Engineer: The target is a DUF4351 domain-containing protein from Oceanospirillales, possibly just one domain of it. Its sequence is MLAENLQNWAQKERNEGRLEGRNEGRNEGQSLALQKLIQLKFGELPEWAQQQIAQADSEQIDHWISTLLEADTLDTLFRKN

The binder is a nanobody, numbered sequentially along its chain, starting from QVQLQESGGGLVQAGGSLRLSCVASGRSISNFLTVWFRQAPGKERKFVAAIIDGLPLYAESVKGRFTISRDNAKNTVHLQMNSLKPEDTAVYYCHSVDEDTRRFYWGKGTQVTVSS

Folding the sequences together gives this model.
Amino acid sequence: MLAENLQNWAQKERNEGRLEGRNEGRNEGQSLALQKLIQLKFGELPEWAQQQIAQADSEQIDHWISTLLEADTLDTLFRKN
Amino acid sequence: QVQLQESGGGLVQAGGSLRLSCVASGRSISNFLTVWFRQAPGKERKFVAAIIDGLPLYAESVKGRFTISRDNAKNTVHLQMNSLKPEDTAVYYCHSVDEDTRRFYWGKGTQVTVSS
């Protein structure tokens, strides 16, 4: 599943200090940015949030990245506006 | 205390280029994650580009046209914008996260206007 591959890839690259992907990384660039920002701001990236990100289109991902800095909680960030 | 200042905006014709700079003061940005956003009038702020662990990432709408880079010696992140289109018109904001303290910083924005 693409969602599982993205989750595994992001965690693996962080542990090894490497974020460089080949063909697959290009398609997931916005998703990786969002996941990193969430981890930095909230200190966690739970599985339910990863599943939401995996199912979203690029416009939704851009929206979440765009509002992340103003969101108080993960629930607020993913709440429909 | 960290402060960010954007510069390099202006008026340019479609097809032209601009180079934005985000200069940090107070601390080295070598450990910072930096994200560029833009906001057109009456619209939500939109992701443009980020540099994460030294790797650039881009919104689909700017791939191939914009390049983000970091100059640690000058405490500056740049956004090189080529092949500009009227739809790129917006205020561009620089936001940075200190990965050690998890504090977020943002600038006041710089206006980019692309005329047809």

What is the site like?

Analyst: It is mostly helical, mixing nonpolar side chains with charged and polar ones. Every structure here, like every gain, loss or tie, is an estimate from computation rather than a measurement.

Engineer: What does F104->Y, in the binder's CDR3, do?

Analyst: Predicted binding is essentially unchanged. The starting design has no reliable pose. Y104 lies against target K41 and L69, but adding the hydroxyl brings no evident benefit, so the start remains the incumbent.

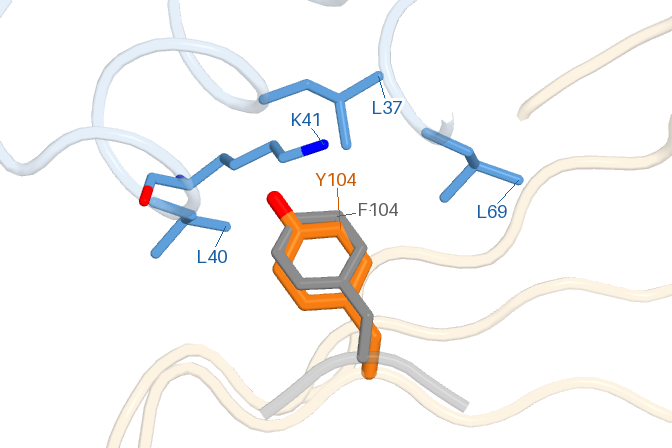
F104->Y near target L37, L40, K41 and L69, with the old side chain gray, the new one orange and target residues blue. In every panel, a dashed line is a polar contact in that particular model; some don't hold up in repeat predictions, and the text doesn't count them.

Engineer: And L33->H, in CDR1?

Analyst: Predicted binding is stronger, and this mutant becomes the incumbent. Where there was no dependable pose, H33 now rests against target L40. Its flat, partly polar ring may suit the edge of a nonpolar patch better than leucine.

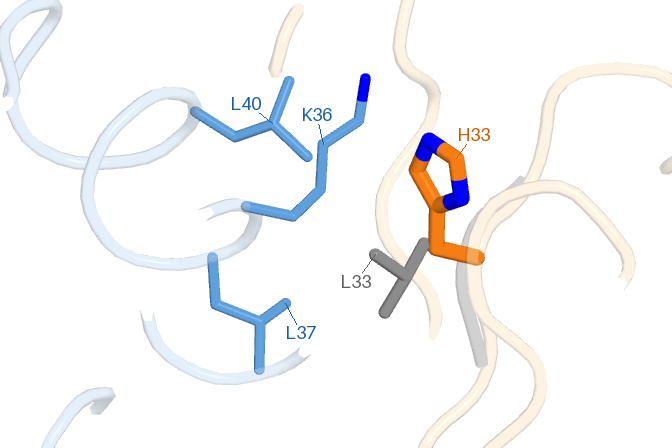
L33->H with target K36, L37 and L40.

Engineer: How about Y58->F, in CDR2?

Analyst: It ties on predicted binding and is not kept. Y58 hydrogen-bonds to target Q30 through a backbone contact, while F58 only grazes that residue. The hydroxyl seems dispensable.

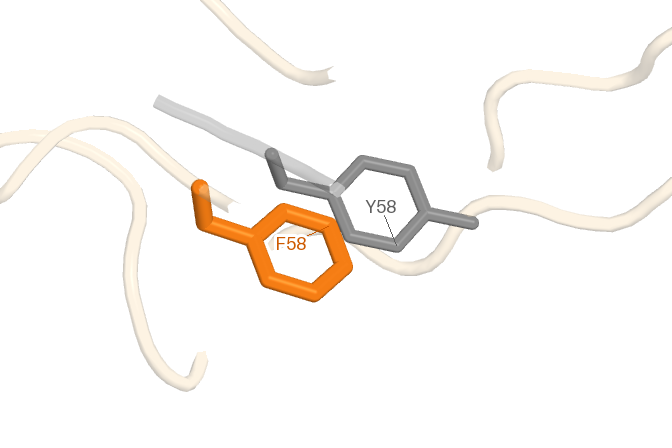
Y58->F, with no target residue near enough to draw.

Engineer: What about I52->Y/Y58->H, both in CDR2?

Analyst: Predicted binding is much weaker. I52 nestles against target A33, K36 and L37, and Y58 has its backbone bond to Q30, but the mutant has no trustworthy pose. Tyrosine may be too bulky at 52, though the pair cannot be separated here.

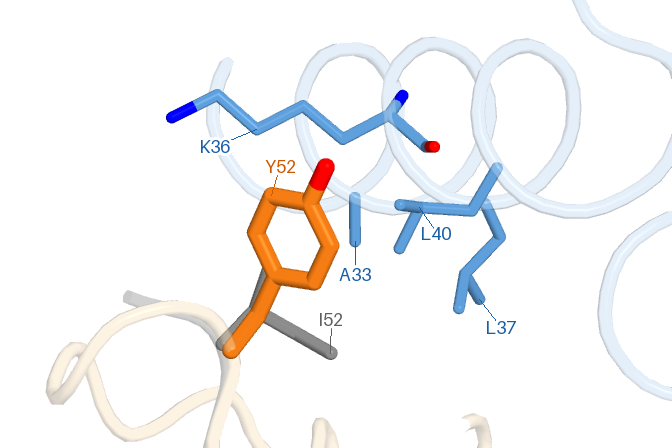
I52->Y with target A33, K36, L37 and L40.

Engineer: And D53->P/R102->W, spanning CDR2 and CDR3?

Analyst: This mutant is far weaker in predicted binding. In the incumbent, D53 forms a salt bridge with target K36 and R102 leans on L40. Proline cannot make that bridge, tryptophan adds bulk, and the pose becomes uncertain. Either mutation could contribute.

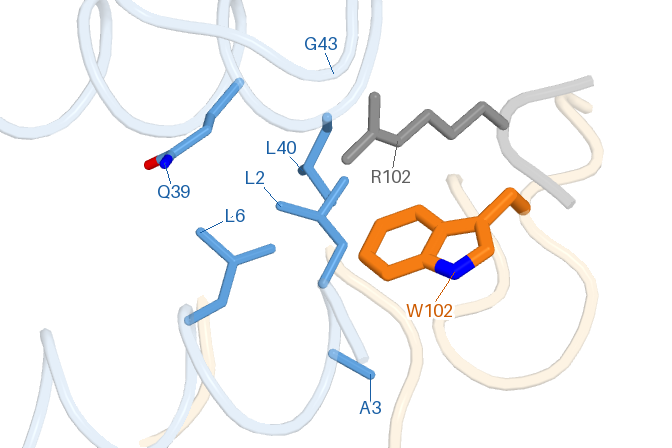
R102->W with target L2, A3, L6, Q39, L40 and G43.

Engineer: What comes of E99->Y/F104->Y, in CDR3?

Analyst: Weaker predicted binding, with no settled pose. E99 supplies a second salt bridge to target K36, and F104 touches K41 and L69. Since F104->Y was neutral on the starting design, suspicion falls on losing the acid at 99.

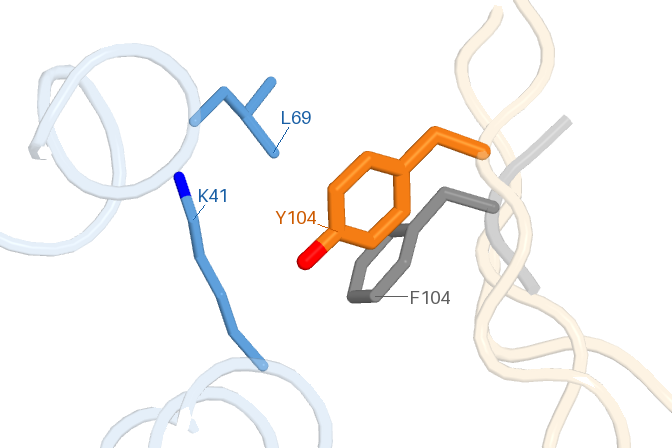
F104->Y with target K41 and L69.

Engineer: How does D53->W fare?

Analyst: Predicted binding weakens. Tryptophan finds target N5, L6 and K36, but gives up the salt bridge to K36. The added packing apparently cannot replace the charge pairing.

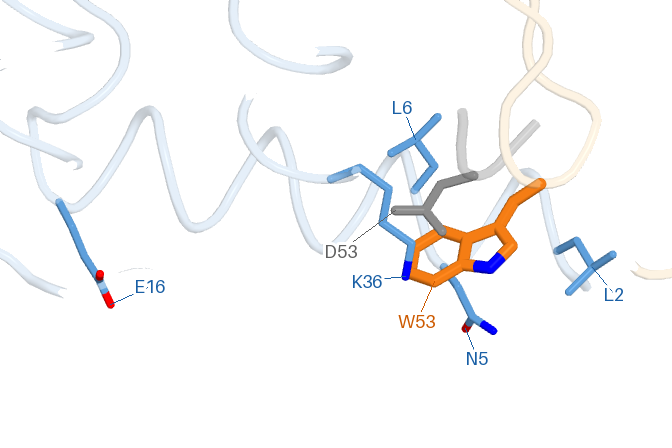
D53->W with target L2, N5, L6, E16 and K36.

Engineer: And E99->W?

Analyst: It too is predicted to bind more weakly. The salt bridge to target K36 goes, and no clear pose remains. Both aromatics tried here remove the negative charge, suggesting that this lysine favors an acidic partner at 99.

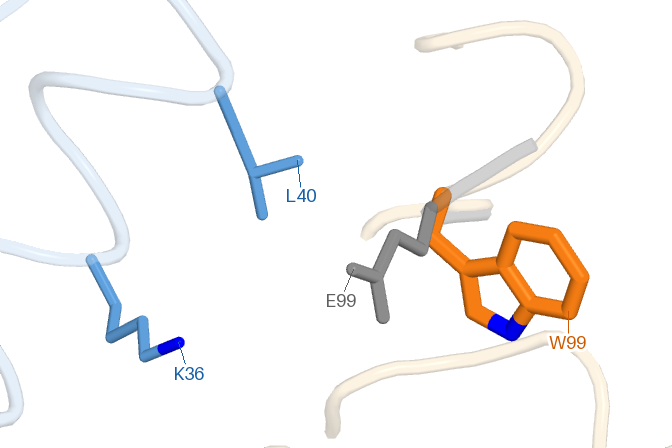
E99->W with target K36 and L40.

Engineer: What does I52->W do?

Analyst: Predicted binding is weaker. Isoleucine fits against target A33, K36 and L37, whereas tryptophan leaves the placement uncertain. Together with the tyrosine mutant, this suggests too little room for a large ring.

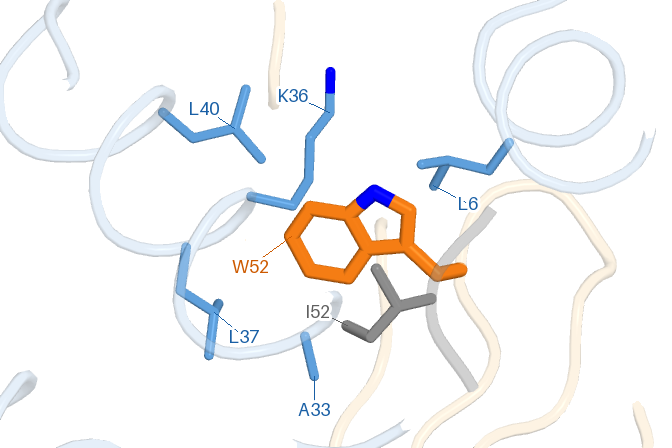
I52->W with target L6, A33, K36, L37 and L40.

Engineer: And L57->V, in CDR2?

Analyst: Predicted binding is far stronger, making this the incumbent. Valine keeps leucine's contacts with target G29 and A33 and adds Q30. In the binder's framework, E60 gains a backbone hydrogen bond to target D62, and K63 a hydrogen bond to Q30. Glycine and alanine leave a flat helix face, and a shorter side chain plausibly lets the binder settle closer.

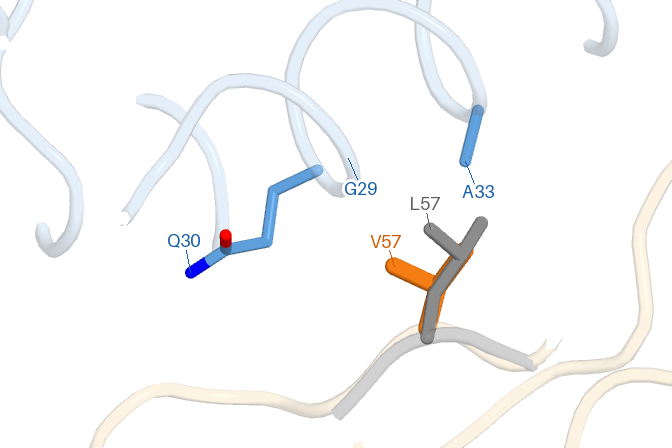
L57->V with target G29, Q30 and A33.

Engineer: What about D53->P alone?

Analyst: The prediction is weaker binding. Proline trades the salt bridge with target K36 for a faint brush with A3. Binder L55 picks up target L6, but binder I52 loses L37. The missing charge probably matters, and proline may also distort the loop.

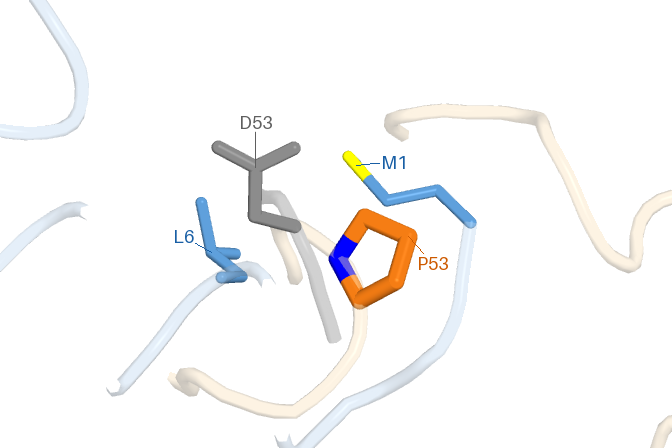
D53->P with target M1 and L6, the old binder overlaid on the new pose.

Engineer: And D100->E, in CDR3?

Analyst: Predicted binding holds level, so the incumbent stays. Neither acid makes a lasting target contact. Binder E60 gains a hydrogen bond to target Q30 and packing with S58, without apparent benefit.

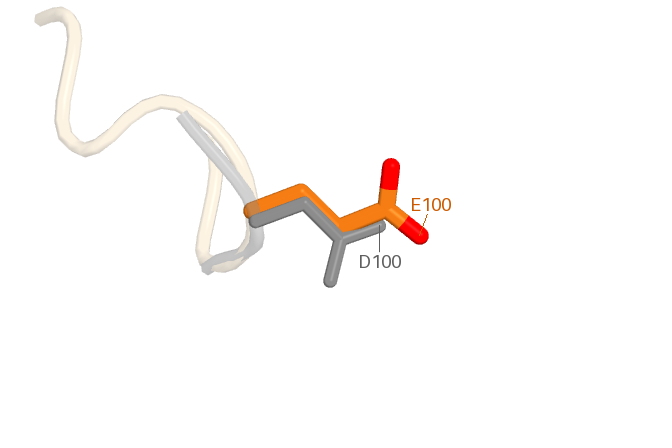
D100->E, with no target residue within drawing range.

Engineer: How about R102->K?

Analyst: There is no real change in predicted binding, and R102 stays. In this incumbent, arginine only skims target Q39, L40 and G43. Lysine rests on L40, while binder E60 packs against and hydrogen-bonds to target S58. Either long, flexible side chain seems adequate.

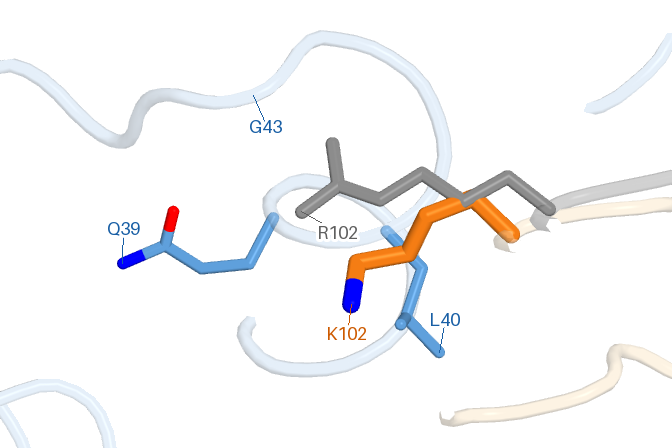
R102->K with target Q39, L40 and G43.

Engineer: And Y58->K?

Analyst: Predicted binding is about the same, and Y58 is retained. The backbone bond to target Q30 fades to a slight touch, as with phenylalanine. Tolerance of such different residues suggests this side chain contributes little.

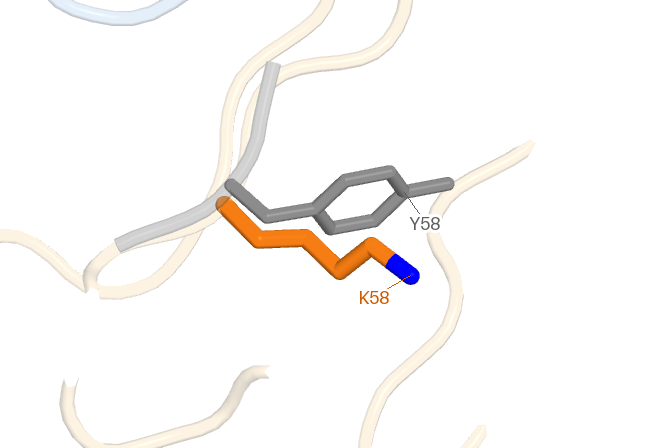
Y58->K, with no target residue close enough to show.

Engineer: What happens with N31->A/F104->W, in CDR1 and CDR3?

Analyst: Predicted binding strengthens, and both mutations enter the incumbent. Position 31 has no persistent target contact before or after. F104 touches target K41 and L69, whereas W104 spans L37 and L69, and binder E60 gains a hydrogen bond to Q30. The broader ring may cover the leucines better, but neither mutation appears alone, so the credit cannot be assigned.

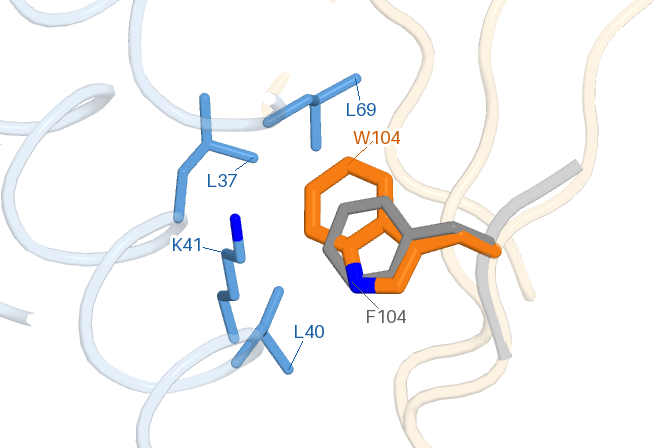
F104->W with target L37, L40, K41 and L69.

Engineer: And D53->E?

Analyst: It matches the incumbent in predicted binding and is not adopted. Glutamate preserves the salt bridge to target K36 and also packs against it. Set beside tryptophan and proline, this suggests that charge matters more than exact length.

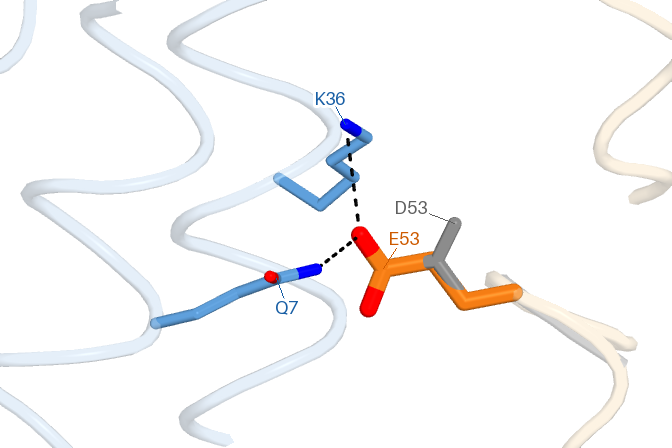
D53->E with target Q7 and K36, the old binder superimposed on the new pose.

Engineer: What about I29->V/I52->L, in CDR1 and CDR2?

Analyst: Predicted binding barely moves, so neither is kept. Position 29 has no stable target contact either way. Of isoleucine's partners, target A33, K36 and L37, L52 retains only A33, and binder W104 loses L37. The contacts do not explain why this costs so little.

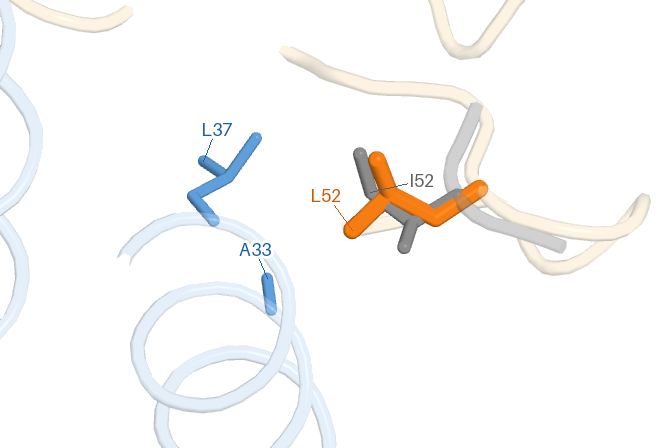
I52->L with target A33 and L37, the old binder laid over the new pose.

Engineer: Which design is best overall?

Analyst: The one carrying N31->A/L33->H/L57->V/F104->W, with a confidently modelled interface and far stronger predicted binding than the start. Its sequence is QVQLQESGGGLVQAGGSLRLSCVASGRSISAFHTVWFRQAPGKERKFVAAIIDGLPVYAESVKGRFTISRDNAKNTVHLQMNSLKPEDTAVYYCHSVDEDTRRWYWGKGTQVTVSS

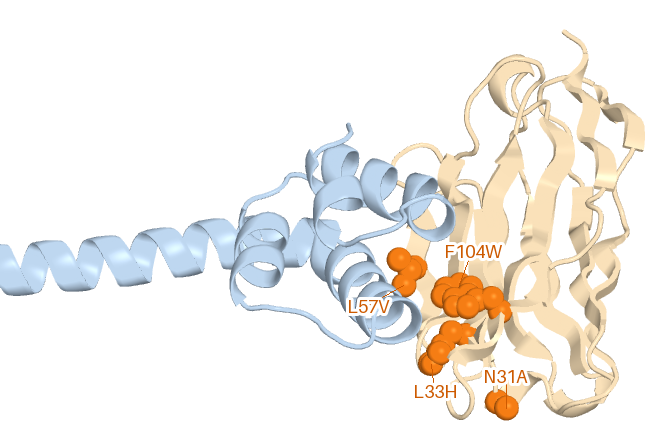
The final complex, with the target pale blue, the binder pale orange and side chains that differ from the start as orange spheres.

Engineer: So what does this target want from a binder?

Analyst: The predictions favor two acids beside target K36: aspartate or glutamate at binder position 53, and glutamate at 99. They favor compact aliphatic side chains along that helix, with V57 over target G29, Q30 and A33, and I52 against A33, K36 and L37. Histidine at 33 suits target K36 and L40. Tryptophan at 104 covers target L37 and L69, though its advantage appears only alongside A31.

Further modelled contacts come from positions never varied. Binder V35, V97 and H95 meet target L37, L40 and L69 respectively, framework F37 and F47 cover target I65 and S66, and framework E60 and K63 hydrogen-bond to target Q30.

Binder positions 58 and 100 tolerate the single substitutions tried, and 102 accepts arginine or lysine. The predictions argue against large aromatics at 52, and against giving up either acid for a bulky ring or, at 53, for proline.